# A minibinder against a ChrR cupin-like domain

A lysine in a loop of this target offers a binder two kinds of chemistry: a hydrocarbon stem to lie against and a charged tip to pair with. It belongs to a ChrR Cupin-like domain-containing protein from Bacillota, approached here with a 90-residue minibinder.

Target sequence: MENDYNDKSMQVIDTNSMQWQEHYSKTAGKMMYKNLLVQDQETGMKVEKICYPRGFITKWHYHNCAHGIYVLEGTLKTHDGCYGPGSFVWFPEKSLAEHGATEEADVVVLFITNKLFDINYVDK

Starting binder: MTVKEAVELVEKLLGVKFVNVLYDDFEDNYASAKFSFDGSDPAKYKAHIFYDSEDKAWFLYIRKVDNVEKGTLYAILDENGNVLTTKDIR

The predicted pose of the binder on its target:
Amino acid sequence: MENDYNDKSMQVIDTNSMQWQEHYSKTAGKMMYKNLLVQDQETGMKVEKICYPRGFITKWHYHNCAHGIYVLEGTLKTHDGCYGPGSFVWFPEKSLAEHGATEEADVVVLFITNKLFDINYVDK
Amino acid sequence: MTVKEAVELVEKLLGVKFVNVLYDDFEDNYASAKFSFDGSDPAKYKAHIFYDSEDKAWFLYIRKVDNVEKGTLYAILDENGNVLTTKDIR
């Protein structure tokens, strides 16, 4: 009988020591910054730490995954309002959303998906 | 076309040698690299190369390393890999 155990080890990442990975957003016309923390091959889920610079907005879009955003620093601006540190926002699969930073300050978040990530922009 | 092929094509189009090439593990169609037009070290520019499914084309965003707020976006390749723009980028 073959063993069914998962032989992978736990991962520990000090995100405060990581150098930001730049990612240019054509839709926003601005650079954003991210660090990948988790990618699970079987589910496709990922966890990223993201900085949206001041004035950055991910325009109206939906994902084929559900996802959550936990606010670490600053204020997350969304189509539904603004949310400060410690807020957790959940976006159901295929829900239409717009989010990013306020014009005044960057926002740093933890971004979590339930499965494979995509992004689909729409005209509102 | 793969992002690796797009990076190689853009490197040839610009006539430069890319260094510090980074492929995004979860956006198969995104990469970045550093370069100088004259080949000098340390590199003076950063390139971002990506596919946009809305426009069905490959794009190149270039900025100076010391200016994160200002860069130029070029439409370079269509979905079939045909060159759309061959600007003198200097």

All structures and binding outcomes here are computed predictions, with no affinity measurements behind them.

The lysine is target K26, and the starting binder surrounds it with F50, D52, D55, F59 and L73. On the target's nearby strands, Y24 and M31 meet aromatic side chains, while E22 meets binder K46, H48 and R63. Each trial is compared with the template, the best design up to that point.

## Trial 1: Y30->Q, K46->H, H48->K, R63->L

Together these substitutions are predicted to be severely damaging. In the template, binder Y30 rests against target H23, K46 and R63 form salt bridges with target E22, and H48 touches E22 and M31. The variant has no reliable placement. Disrupting the charge pairing around E22 is a plausible cause, though no substitution is isolated.

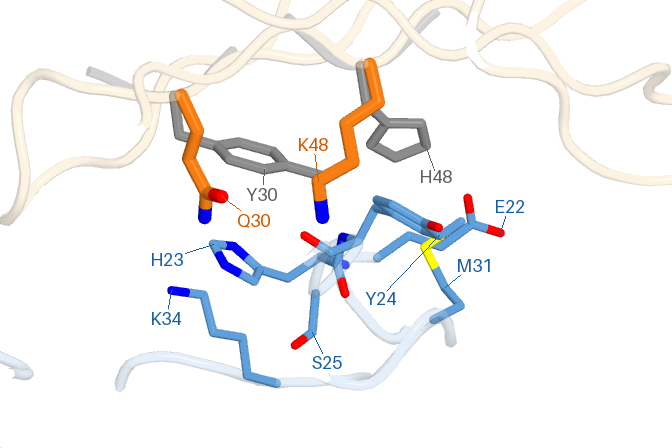
Binder H48->K and Y30->Q are overlaid on the template's pose near target E22, H23 and M31, with old side chains gray, new ones orange and target residues blue. Each close-up shows one of several predicted models, with close polar atoms joined by dashes; the text counts only contacts that most of the models share.

## Trial 2: K46->V

With K46->V, the design is far less likely to bind, by the model. Lysine reaches from the binder's second strand to pair with target E22, whereas valine is short and uncharged. No dependable complex emerges, suggesting that this salt bridge matters even with binder R63 still present.

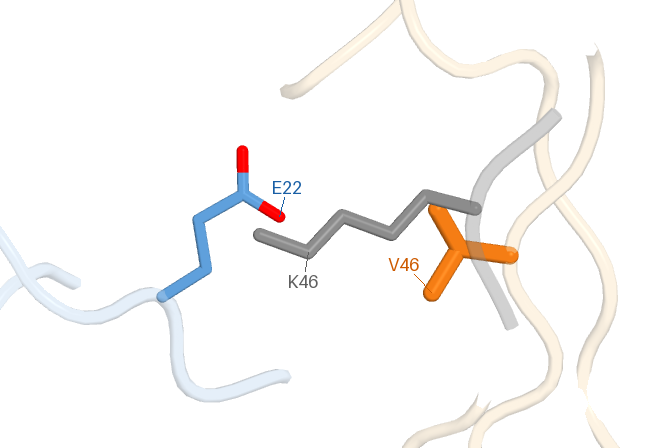
Binder K46->V is shown beside target E22.

## Trial 3: Y30->Q, F50->I, D52->E, E54->R

This set comes out far behind in the prediction. Binder F50 originally lies against target Y24 and K26, D52 pairs with K26, and E54 grazes target Y121. The variant's position is uncertain. Losing the rings at binder positions 30 and 50 may remove flat packing surfaces, but the other substitutions could also contribute.

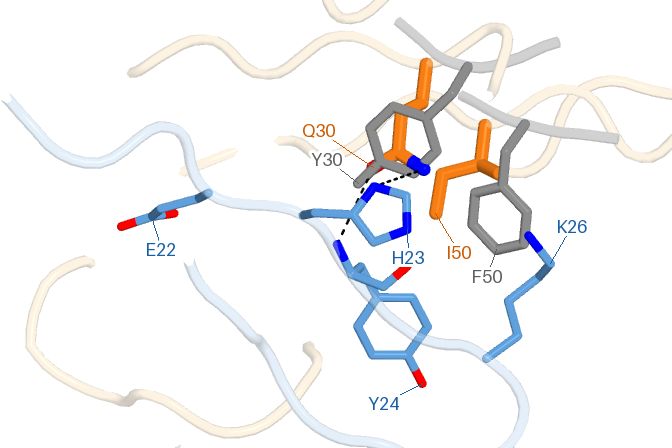
Binder Y30->Q and F50->I are shown with target H23, Y24 and K26.

## Trial 4: D24->T, D52->E, D55->Y, R63->K

The combination is predicted to be highly damaging. Each original binder residue makes a salt bridge: D24 with target K34, D52 and D55 with target K26, and R63 with target E22. Threonine and tyrosine remove charge, while glutamate and lysine keep it but alter its reach. Without a credible pose, these effects cannot be separated.

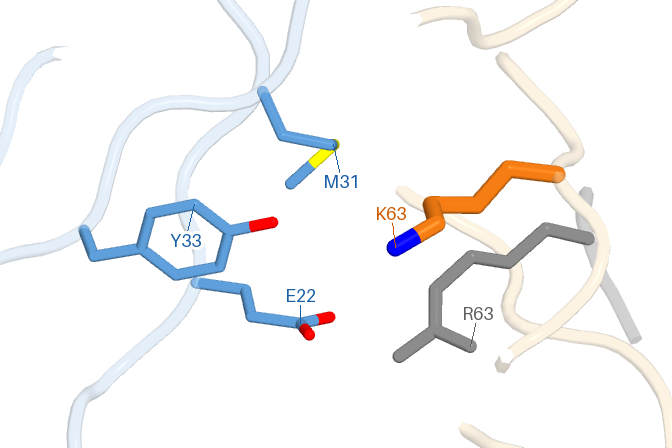
Binder R63->K is shown with target E22, M31 and Y33.

## Trial 5: D24->H, F50->M, F59->I, R63->M

By the model, this variant is much less likely to bind. It gives up the binder's F50 and F59 rings, which both contact target K26, along with the charges that D24 and R63 present to target K34 and E22. No convincing arrangement is found, and lost packing and lost charge are both possible reasons.

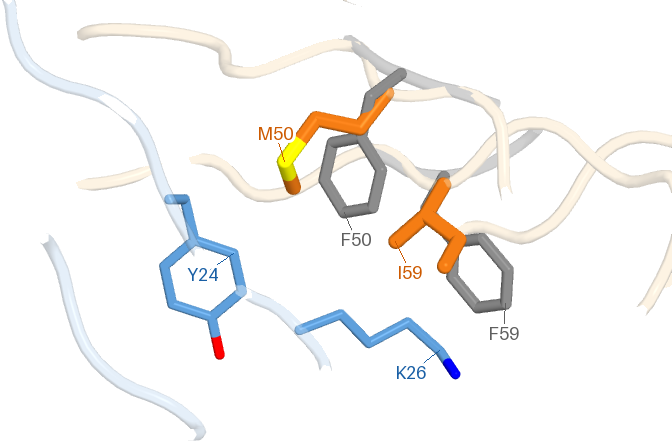
Binder F50->M and F59->I are overlaid on the template's pose at target Y24 and K26.

## Trial 6: F26->Y, E27->S, Y30->R, F50->M

The prediction puts this group far behind the template. In a binder loop, F26 contacts target L36 and Q39, and E27 only brushes target H23, K34 and F117. The variant cannot be placed reliably. Replacing the Y30 and F50 rings may weaken the fit around target H23 and Y24, although the loop changes confound that reading.

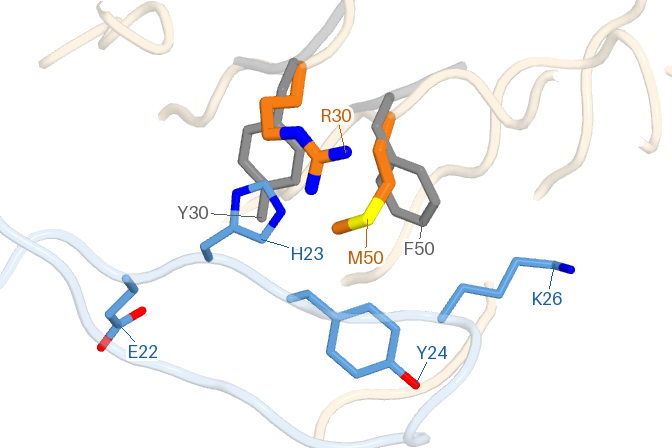
Binder Y30->R and F50->M are overlaid on the template's pose near target H23, Y24 and K26.

## Trial 7: F26->N

F26->N is predicted to be strongly damaging. A smaller polar amide replaces the binder ring that leans on target L36 and Q39. There is no trustworthy pose to show whether the trouble lies in the missing ring or in asparagine itself.

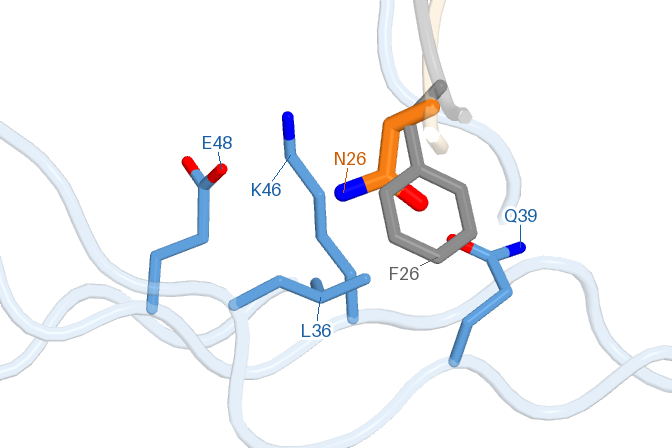
Binder F26->N is overlaid on the template's pose near target L36, Q39 and E48.

## Trial 8: F26->S

F26->S comes out ahead in the prediction and enters the template. Binder S26 keeps the contact with target L36, gives up Q39, and hydrogen-bonds to target K34 and E48. A hydroxyl can both donate and accept hydrogen bonds, which suits a neighboring lysine and glutamate. Since asparagine fares badly here, the gain probably depends on serine's size and geometry as well as its polarity.

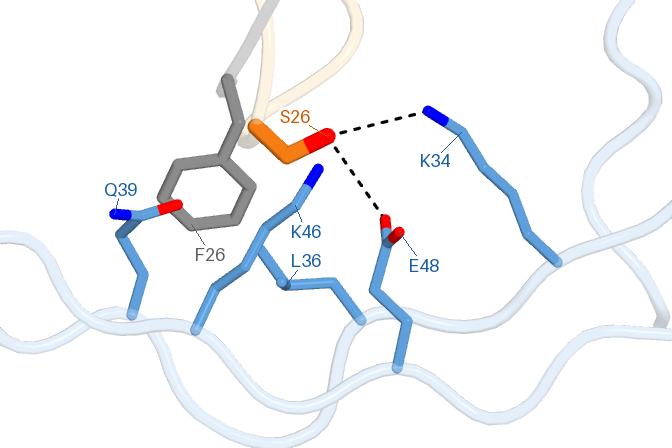
Binder F26->S is shown with target K34, L36, Q39 and E48.

## Trial 9: V68->P

The model makes binding far less likely with V68->P. Binder V68 sits in a loop and makes a nonpolar contact with target M31. Proline is also nonpolar, but it restricts the backbone and lacks an amide hydrogen. The variant has no settled pose, perhaps because the loop's shape changes.

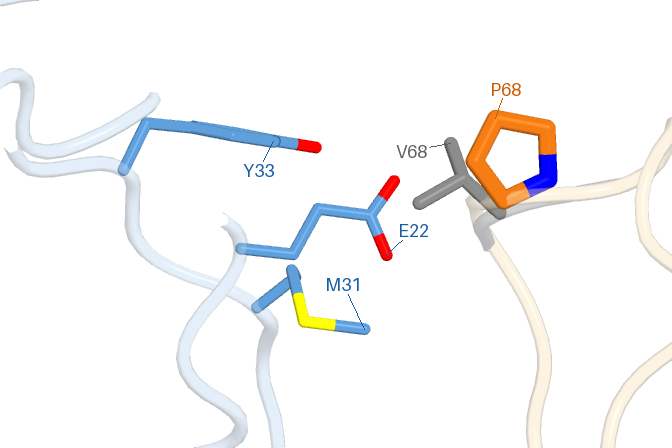
Binder V68->P is overlaid on the template's pose near target E22, M31 and Y33.

## Trial 10: E27->Q

E27->Q falls far behind in the prediction. In the serine-bearing template, binder E27 forms a salt bridge with target K34. Glutamine, similar in size but neutral, only skims H23 and K34, and binder L73 also loses its contact with target Y24. The result suggests that negative charge is useful in this loop.

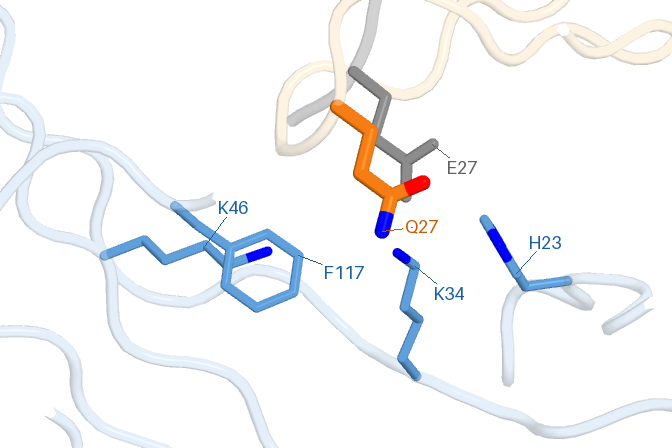
Binder E27->Q is shown with target H23, K34 and F117.

## Trial 11: L73->D

L73->D is predicted to be damaging, though less so than the earlier setbacks. Leucine, on the binder's fourth strand, nestles against target Y24 and K26, which aspartate hardly reaches. No salt bridge with K26 appears, so this position seems better suited to nonpolar packing than to another acid.

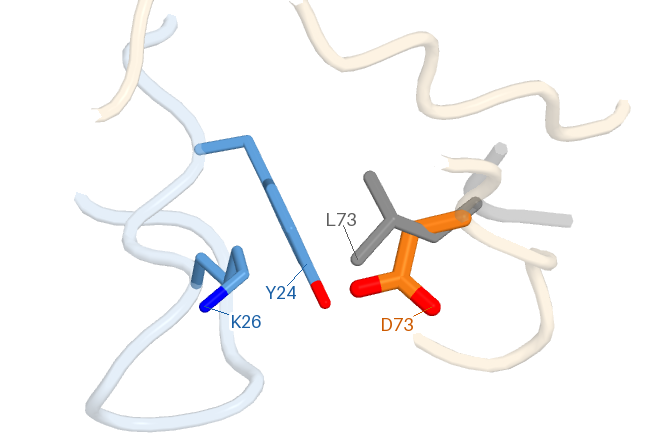
Binder L73->D is shown with target Y24 and K26.

## Trial 12: E27->K, Y30->W, D55->N, L73->F

These substitutions leave the design much less likely to bind, by the model. They reverse the binder charge facing target K34, neutralize one facing target K26, and enlarge side chains that meet target H23 and Y24. Repulsion or crowding could each explain why no reliable complex is found.

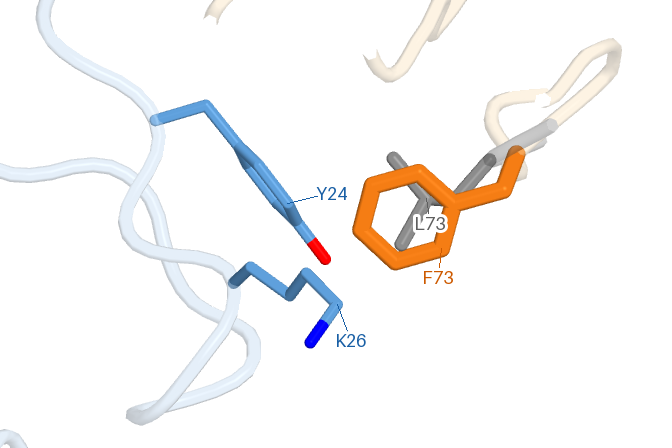
Binder L73->F is overlaid on the template's pose at target Y24 and K26.

## Trial 13: Y61->R

A large predicted loss follows Y61->R. Tyrosine, on the binder's third strand, lies against target Y24 and M31, an aromatic ring and a sulfur-containing chain that both pack well with rings. Flexible, charged arginine is probably a poor stand-in, and the variant's placement is unresolved.

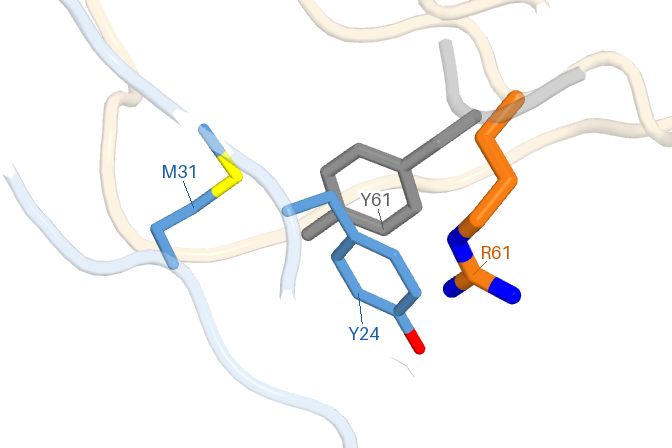
Binder Y61->R is shown with target Y24 and M31.

## Trial 14: D25->P, E27->D, D28->P, K70->G

This combination is predicted to be advantageous and becomes the template. Binder P25 settles against target L36, which D25 only grazed. D27 keeps its negative charge but trades the K34 salt bridge for contact with target H23, so that bridge is dispensable in this setting. Binder positions 28 and 70 make no lasting target contact before or after.

Elsewhere, binder D24 gains a hydrogen bond to target H23, binder E69 gains one to the backbone of target M31, and L73 loses touch with target Y24. The prolines may stiffen one loop while glycine lets another adjust, but no single substitution can take the credit.

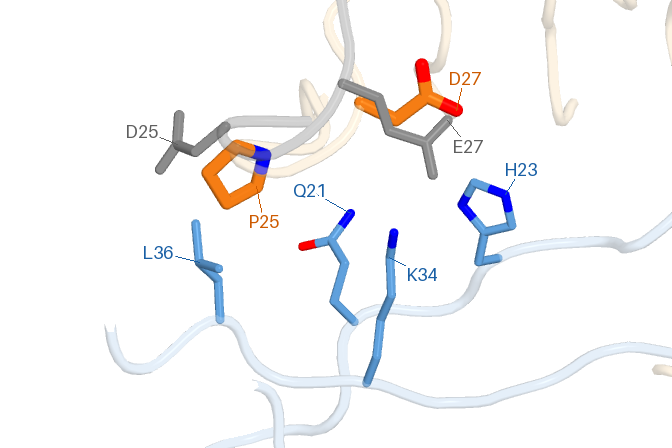
Binder E27->D and D25->P are shown with target H23, K34 and L36.

## Trial 15: Y61->R

On the updated template, Y61->R again comes out far behind in the prediction. This time a pose is available: arginine retains contact with target Y24 but not M31, and binder E69 loses its hydrogen bond to the M31 backbone. Both trials fit the inference that tyrosine is valuable because it spans Y24 and M31.

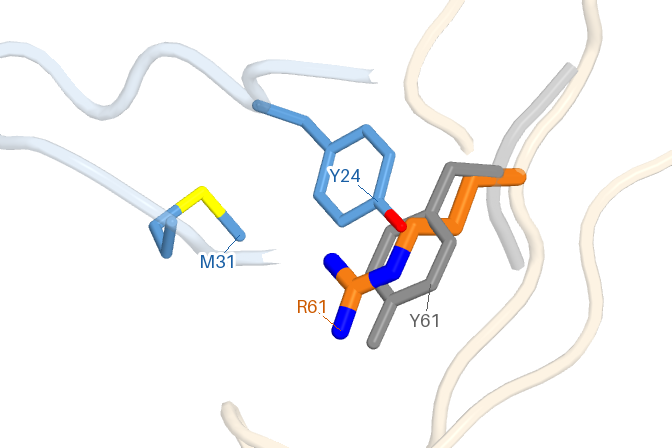
Binder Y61->R is shown against target Y24 and M31.

## Trial 16: S26->R, Y30->R, K46->I, E69->H

The set is predicted to be very damaging. It replaces the binder's hydroxyl at target K34 and E48, its ring at H23, its lysine at E22 and its glutamate at the M31 backbone. No firm pose results. The loss of K46 echoes trial 2, though it need not be the only cause.

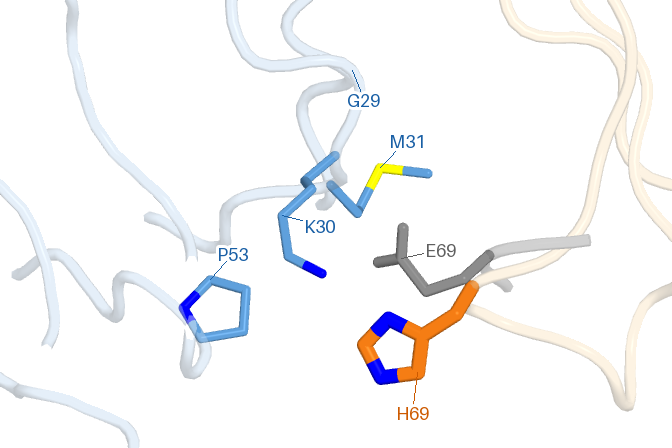
Binder E69->H is overlaid on the template's pose near target G29, K30 and M31.

## Trial 17: Y30->Q, H48->W, E54->Y, R63->I

Binding is far less likely with this group, by the model. In the template, binder Y30 meets target H23, H48 fits against E22 and M31, E54 now rests on Y121, and R63 pairs with E22. Tryptophan may crowd E22 just as isoleucine removes a countercharge, but the variant's uncertain position leaves that untested.

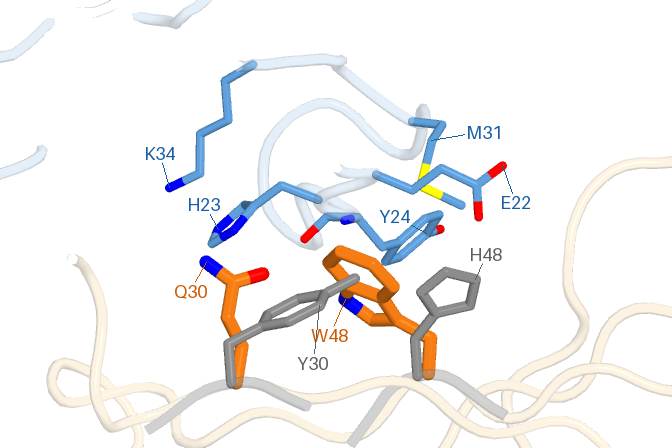
Binder H48->W and Y30->Q are overlaid on the template's pose near target E22, H23 and M31.

## Trial 18: D27->E, F50->L, E54->Q, E69->I

This variant finishes far behind the template in the prediction. It alters binder contacts with target H23 and Y121, removes the ring at Y24 and K26, and puts a nonpolar side chain where E69 bonds to the M31 backbone. No dependable pose emerges. Glutamate served at binder position 27 in earlier templates, which makes the other substitutions likelier causes without settling the matter.

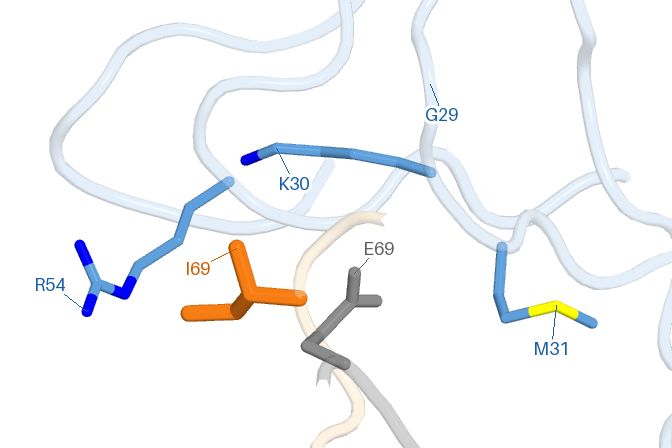
Binder E69->I is shown with target G29, K30 and M31.

## What the target asks of a binder

The best design is that of trial 14, carrying D25->P, F26->S, E27->D, D28->P and K70->G. It comes out far ahead of the starting binder in the prediction, with a confidently modelled interface.

Final binder: MTVKEAVELVEKLLGVKFVNVLYDPSDPNYASAKFSFDGSDPAKYKAHIFYDSEDKAWFLYIRKVDNVEGGTLYAILDENGNVLTTKDIR

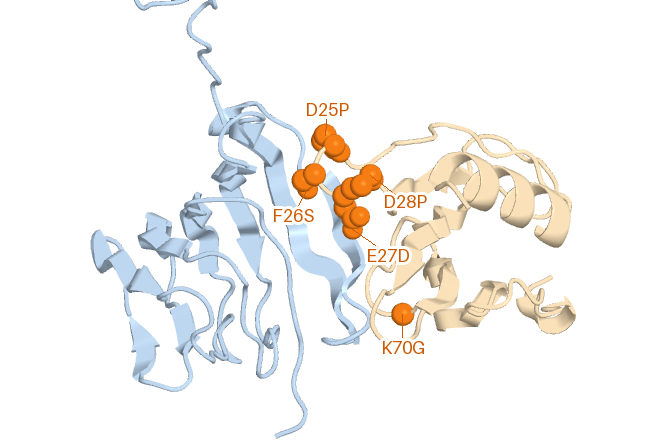
The final complex is shown with the target pale blue, the binder pale orange and the side chains that differ from the start as orange spheres.

The predictions favor complementary charges around an aromatic center. Target E22 calls for long, positive side chains at binder 46 and 63, with the direct evidence at K46. Target K26 takes acids at binder 52 and 55, and nonpolar packing from F50, F59 and L73. Binder Y61 spans target Y24 and M31, helped at M31 by V68 and E69. Binder Y30 contacts target H23 and hydrogen-bonds to the Y24 backbone, although Y30 and F50 are only ever changed alongside other residues.

In the binder loop facing target K34, L36 and E48, the predictions favor serine at 26 and acids at 24 and 27, with prolines at 25 and 28 and the more distant G70 supported only as part of a group. They argue against asparagine at binder 26, glutamine at 27, valine at 46, arginine at 61, proline at 68 and aspartate at 73. The predicted gains all come from loop substitutions that leave the binder's strand residues intact.